# Reshaping a nanobody against a bacterial cupin protein

The starting design is a 123-residue nanobody for which no reliable position on its target, a bacterial cupin domain-containing protein, can be predicted. All structures and binding outcomes here come from computation, not measurement.

Target: MKAAGVSLVTQTLTLESVPFPIPGATPDGVMATLVNVDGDRGIVTTIIHIAPGARIPAHYHDDGAEAHYVIEGDFINGGQTLGPGAFVTHPKGVVHGPHESKTGCKILTLQTAYVDPANPDFHIAE

Starting nanobody: QVQLVESGGGLVQAGGSLRLSCAASGSIDNILSMGWYRQAPGKERELVAAIDFMGYTDYADSVKGRFTISRDNAKNTVYLQMNSLKPEDTAVYYCNFLAVRFGPDGSRSYSYWGKGTPVTVSS

The two are predicted to dock like this:
């Protein structure tokens, strides 16, 4: 992936979402929209959609930290229900999740240390 | 402009293996997904396997455990290792890249398709 050399303005509502088959997650339960990639700093920005009743298992990352901002719906993080406007961070190496939603949710996610999608940094811990 | 070129198709006996490759003829930035689709005569094109920008994979039920998708980020190349092939796997296999171009006036998604590589599995 290539870093942008200019300021970016993105209308995310027109961007295509794809199935995001996170290991151990509910089949067909998670979609993602790629918003930005800063390859030099290893930062990836996505919008994650968790379908009603879907679950992402508890997990950790060796190198990357995450931030989430709830755009809409209910984001259940480790049993805690979070609504729009909630902001969550997870340092590298810290087990977090499971992530769930009862009604479906949409979260803005920033991840650091994104360096090699051929070797994903996602480790199930449950 | 950018073209996807598949290779590795051909004729193989049931139980055999093939490895498909797909490479872009130029640079494609911000690849959201790379995938393999297939179309048998008289049937609709169906997803076989996909690998996304985070490296997560998705497979059609009919190929799980037999097919493996992988990618080489340095070359914008996607592979499909096909093992334990069955006559039902006979089809033309197409690769597909879905990418996003970011720009100051807005961002757009683009879909790229290969020409297809025929795979025939004889019984």

Residues are numbered sequentially along each chain, not by an antibody scheme. Each round swaps nanobody residues in the current lead, the best design so far, and swaps carry forward only if the result takes the lead.

## Round 1

Asp52→Asn in CDR2 comes with Leu98→Asn in CDR3; neither old residue has dependable contacts. Predicted binding is greatly improved, and both swaps are kept. Asn52 lies against target Phe20 and Pro21 and hydrogen-bonds to the Pro21 backbone, while Asn98 meets target Val18. Unlike aspartate, asparagine can donate a bond to a backbone carbonyl, which may help, though the swaps' contributions cannot be separated.

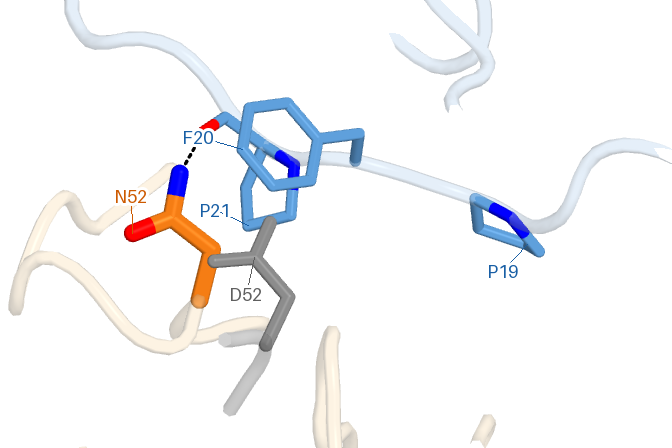
Asp52→Asn beside target Pro19, Phe20 and Pro21, with the old side chain gray, the new one orange and target residues blue. Here and below, any dashes link polar atoms that lie close in one sampled model; the text counts only contacts that most of the models share.

## Round 2

Ser33→Gly in CDR1 is paired with Gly103→Phe in CDR3. Ser33 hydrogen-bonds to the target's Pro19 backbone, and Gly103 grazes target Leu8. The pair comes out behind in the prediction. Gly33 holds no stable contact and Phe103 still only grazes Leu8, so an interaction seems to be lost for little return.

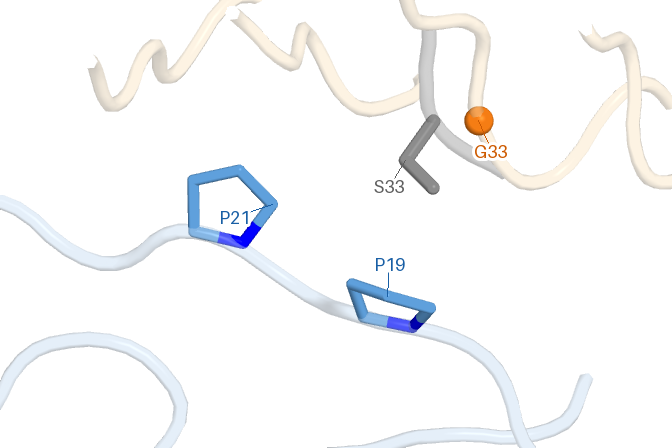
Ser33→Gly near target Pro19 and Pro21.

## Round 3

Met54→Phe changes a CDR2 residue resting on target Gln111 and Tyr114. Predicted binding is reduced. The ring adds target Phe20 and Val44, but the nanobody loses hydrogen bonds from Asn30 to target Lys2 and from Phe53 to target Tyr114. A rigid ring probably displaces its neighbors.

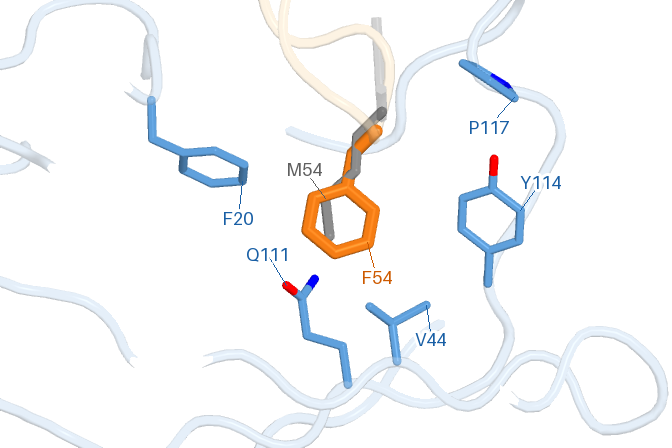
Met54→Phe among target Phe20, Val44, Gln111 and Tyr114.

## Round 4

Asn98→Met and Gly106→Phe alter CDR3, where Asn98 touches target Val18 and Gly106 shares a backbone hydrogen bond with target Val9. This design falls far behind in the prediction. Met98 keeps Val18, but Phe106 loses the bond and merely brushes target Thr14. Nanobody Ser33 and Tyr56 also lose hydrogen bonds, suggesting a wider disturbance from either swap or both.

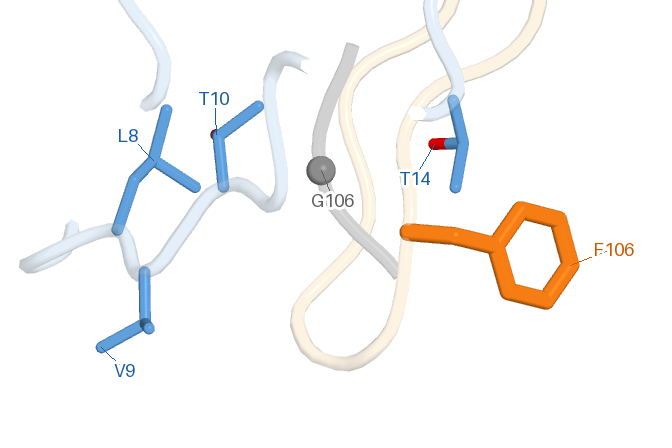
Gly106→Phe near target Leu8, Val9, Thr10 and Thr14.

## Round 5

Gly106→Pro replaces the same glycine, bonded to target Val9. Predicted binding is essentially unchanged, so the lead stands. Pro106 only skims target Thr14, and the Val9 bond disappears along with bonds from nanobody Ser107 and Ser109 to target Leu34 and Thr33. These bonds appear dispensable.

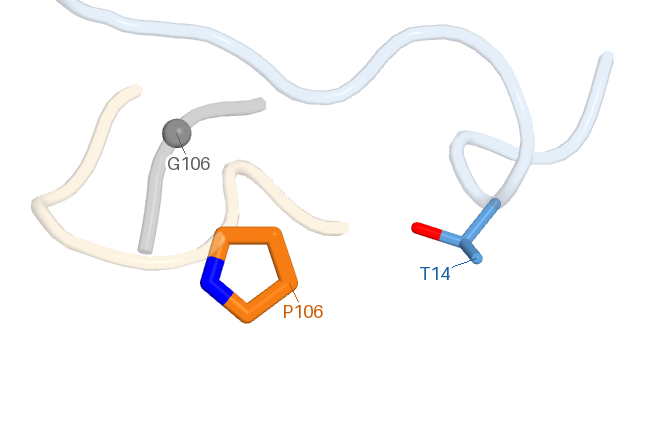
Gly106→Pro near target Thr14, with the old nanobody laid onto the new pose.

## Round 6

Asn52→Ile replaces the amide that contacts target Phe20 and bonds to the Pro21 backbone. Predicted binding drops sharply, and the nanobody no longer has a reliable placement. Isoleucine is similar in size but branched and nonpolar, so the amide's shape and hydrogen bond likely help anchor the interface.

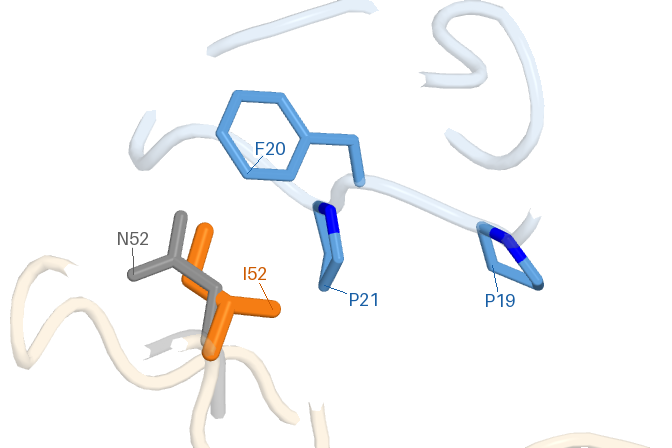
Asn52→Ile beside target Pro19, Phe20 and Pro21.

## Round 7

Tyr56→His in CDR2 accompanies Ser107→Phe in CDR3. Tyr56 covers target Pro23, Pro120, Asp121 and Phe122, bonding to the Asp121 backbone; Ser107 bonds to target Thr10 and Leu34 and touches Leu15. The prediction puts this pair well behind. His56 loses Asp121, and Phe107 trades its bonds for contact with target Leu8 and Leu34. Either change could be costly.

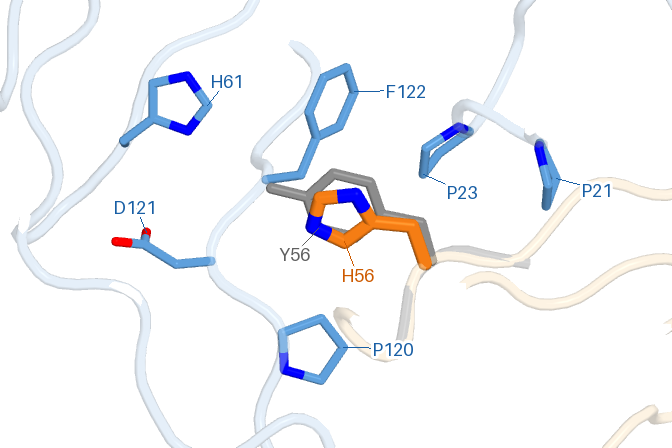
Tyr56→His near target Pro23, Pro120, Asp121 and Phe122.

## Round 8

Asp29→Asn changes a CDR1 residue that scarcely reaches target Lys2, while Ser107→Thr changes the partner of target Thr10, Leu15 and Leu34. Predicted binding stays about level, and neither is kept. Thr107 reproduces serine's contacts, as suits another small hydroxyl side chain, while Asn29 makes no lasting contact.

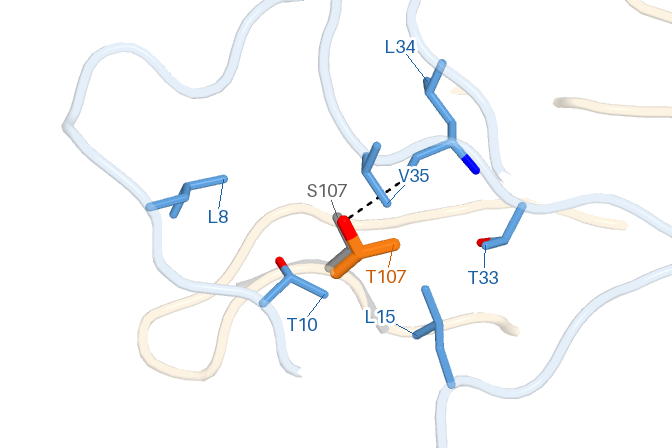
Ser107→Thr near target Thr10, Leu15 and Leu34.

## Round 9

Asp29→Trp, at the fringe by target Lys2, joins Met54→Gln, against target Gln111 and Tyr114. The prediction shows little difference, leaving the lead in place. Trp29 leans on Lys2, and Gln54 hydrogen-bonds to Gln111 but leaves Tyr114. Position 54 seems to tolerate a flexible chain, polar or not, although the two effects could cancel.

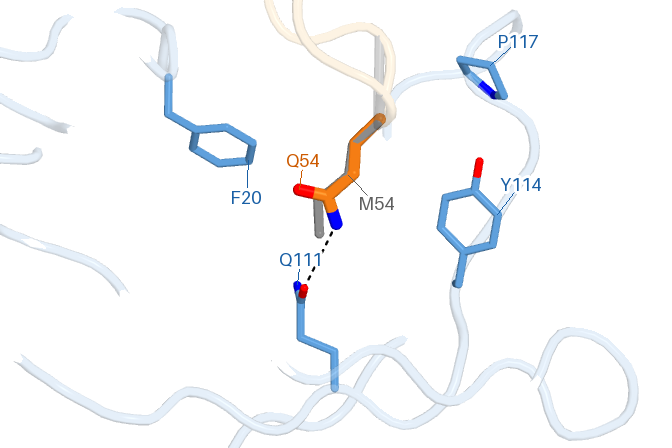
Met54→Gln near target Phe20, Gln111 and Tyr114.

## Round 10

Gly106→Leu again changes the backbone partner of target Val9. Predicted binding is reduced. Leu106 touches target Gln11 instead, and nanobody Phe102 leaves target Ala3 and Ala4. Proline gave up the Val9 bond without penalty, so a protruding side chain is the likelier problem.

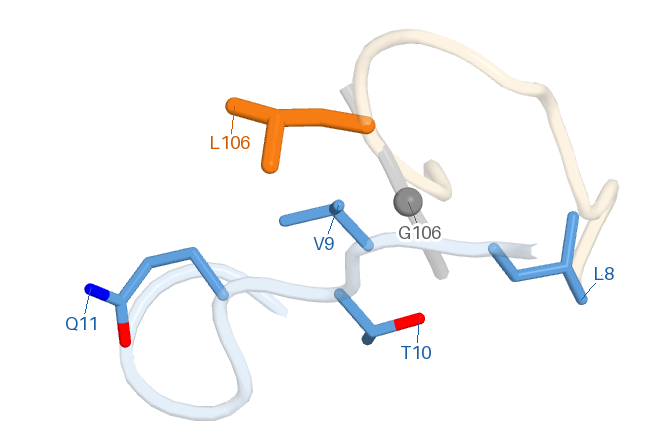
Gly106→Leu near target Val9, Thr10 and Gln11.

## Round 11

Ser33→Val removes the hydroxyl bonded to the target's Pro19 backbone. The design comes out ahead in the prediction and becomes the current lead. Val33 nestles against target Phe20 and Pro21, and nanobody Leu32 also gains Phe20. Covering this hydrophobic patch is apparently worth more than serine's bond; glycine offered neither.

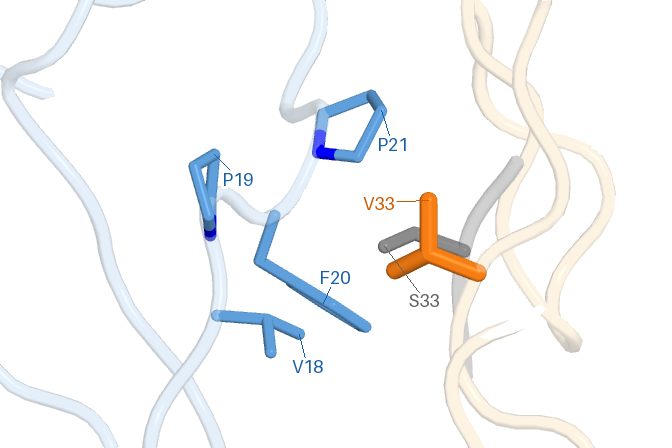
Ser33→Val beside target Val18, Pro19, Phe20 and Pro21.

## Round 12

Leu32→Phe in CDR1 comes with Phe53→Leu in CDR2. Leu32 touches target Val18, Phe20, Thr33 and Leu34; Phe53 touches target Met1, Phe20, Val44, Thr46 and Tyr114. Predicted binding is improved, and both carry forward. Phe32 keeps the same partners, while Leu53 sheds Thr46 and retains just a backbone bond to Tyr114. Redistributing bulk may fit this nonpolar surface better, but the contacts alone do not explain the gain.

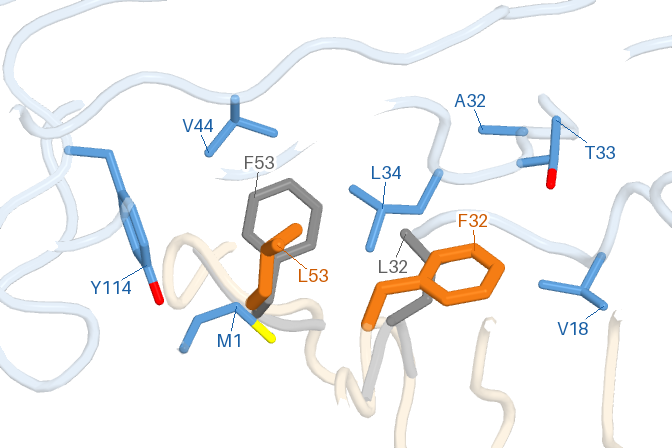
Leu32→Phe and Phe53→Leu among target Met1, Val18, Leu34, Val44 and Tyr114.

## Round 13

Tyr56→Arg is combined with Ser109→Gly in CDR3. Tyr56 now spans target Pro23, Pro120 and Phe122 and bonds to Gln111 and Asp121; Ser109 bonds to the target's Glu16 backbone. A large loss of binding is predicted. Arg56 gives up Pro120 and Gln111, and Gly109 loses Glu16. Tyrosine's flat ring may suit the prolines better, though the serine's loss could also matter.

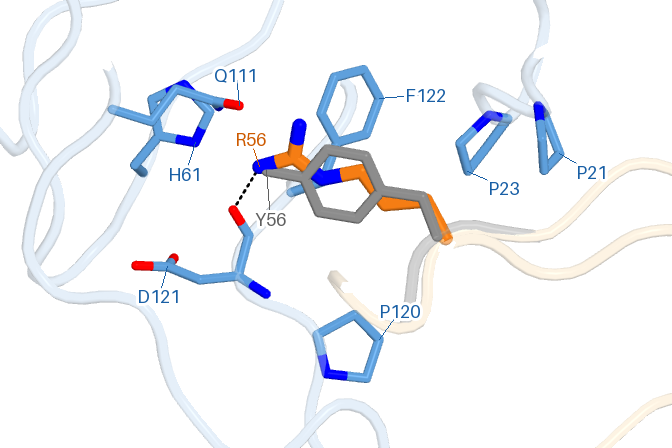
Tyr56→Arg near target Pro23, Gln111, Pro120, Asp121 and Phe122.

## Round 14

Asn98→Tyr and Ser107→Gly replace residues touching target Val18 and bonding to target Thr10, respectively. The result trails the current lead in the prediction. Tyr98 adds a bond to the target's Glu16 backbone, but Gly107 loses Thr10, and nanobody Val33 and Leu53 lose hydrophobic contacts. The new bond apparently cannot compensate.

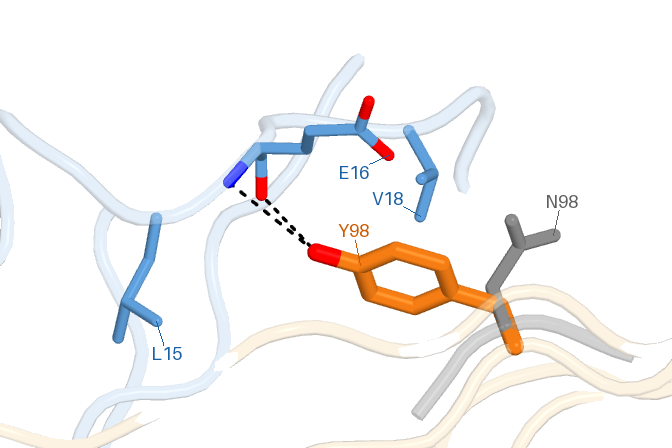
Asn98→Tyr near target Leu15, Glu16 and Val18.

## Round 15

Asn52→Leu and Leu53→Trp change neighbors that both touch target Phe20 and bond to target Pro21 and Tyr114, respectively. Predicted binding is greatly reduced. Leu52 stays in contact without its bond, and Trp53 retains only target Val44. The missing amide and an oversized ring are both plausible causes.

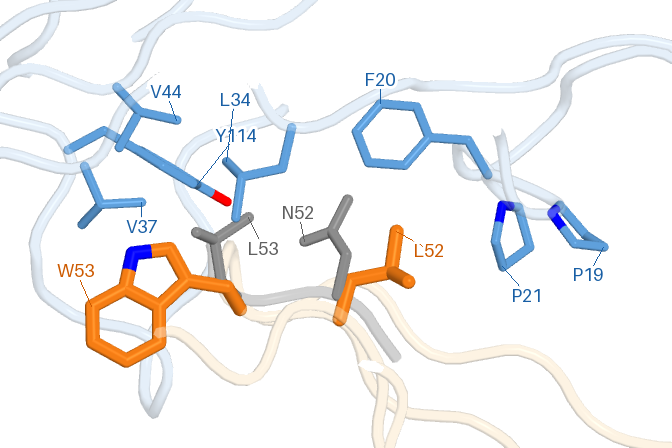
Asn52→Leu and Leu53→Trp near target Phe20, Pro21, Val44 and Tyr114.

## Round 16

Phe32→Gln replaces the ring on target Val18, Phe20, Thr33 and Leu34, while Asn52→Ser shortens the residue bonded to target Pro21. These come out behind in the prediction. Gln32 keeps only Phe20 and Leu34, and Ser52 remains against Phe20 and Pro21 without bonding. Glutamine probably covers the patch poorly, and serine may be too short.

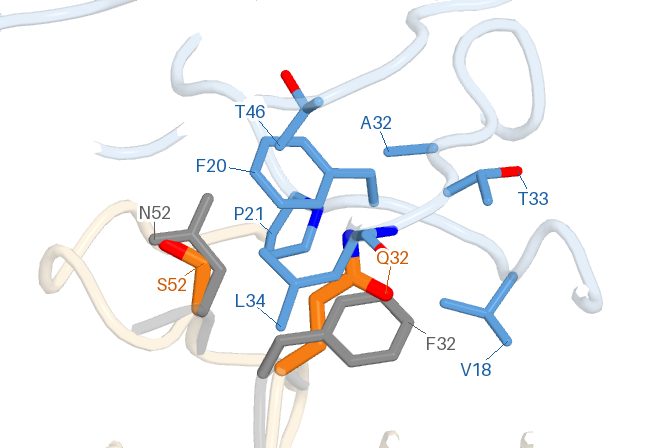
Phe32→Gln and Asn52→Ser near target Val18, Phe20, Pro21, Thr33 and Leu34.

## Round 17

Phe32→Val and Asn52→Leu revisit the ring between target Val18 and Leu34 and the amide at target Pro21. Predicted binding falls steeply, and no dependable pose remains. Shrinking the ring while removing the hydrogen bond likely weakens two supports around target Phe20 at once.

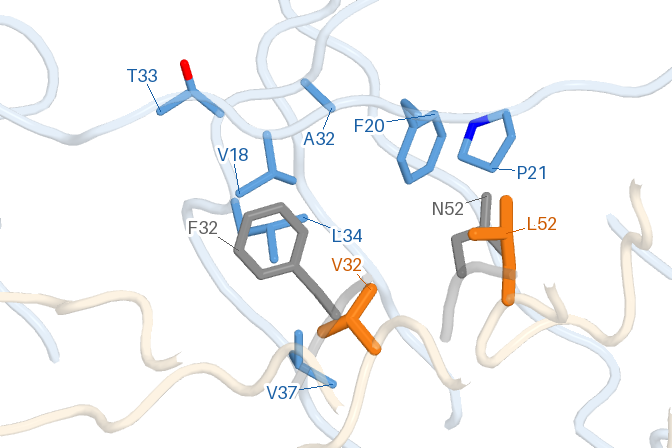
Phe32→Val and Asn52→Leu near target Val18, Phe20, Pro21 and Leu34.

## The best design

The round 12 design is best overall, carrying Leu32→Phe, Ser33→Val, Asp52→Asn, Phe53→Leu and Leu98→Asn. Its modelled interface is confident, and its predicted binding far exceeds that of the start.

Final nanobody: QVQLVESGGGLVQAGGSLRLSCAASGSIDNIFVMGWYRQAPGKERELVAAINLMGYTDYADSVKGRFTISRDNAKNTVYLQMNSLKPEDTAVYYCNFNAVRFGPDGSRSYSYWGKGTPVTVSS

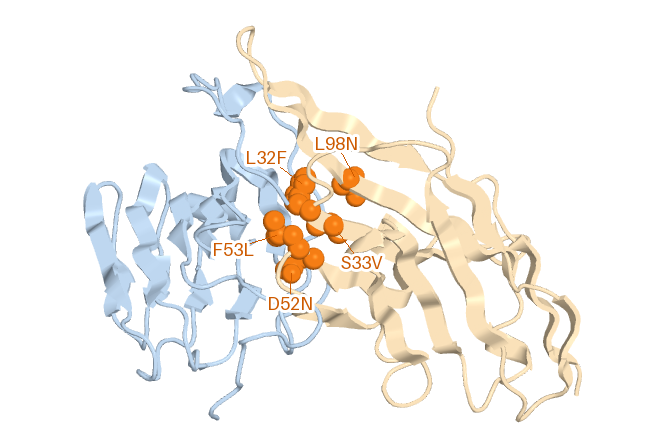
The final complex, with the target pale blue, the nanobody pale orange and side chains that differ from the start as orange spheres.

## What this target wants

The predictions favor hydrophobic cover over target Val18, Phe20, Pro21 and Leu34, supplied by an aromatic ring at nanobody position 32, valine at 33 and leucine at 53. Within this patch they favor asparagine at 52, bonded to the target's Pro21 backbone; every design replacing it fell behind, although only isoleucine was tried alone.

Around this core, they favor a flexible chain at nanobody position 54 and tyrosine at 56, against target Pro23, Pro120 and Phe122. In CDR3 they favor Asn98 by target Val18 and small hydroxyl residues at 107 and 109, by target Thr10 and Glu16. The evidence for 56, 98, 107 and 109 comes only from paired swaps.

The predictions discourage phenylalanine at nanobody position 54, large side chains at 106 and nonpolar replacements at 52. An added contact can be a poor trade when it disturbs those already in place.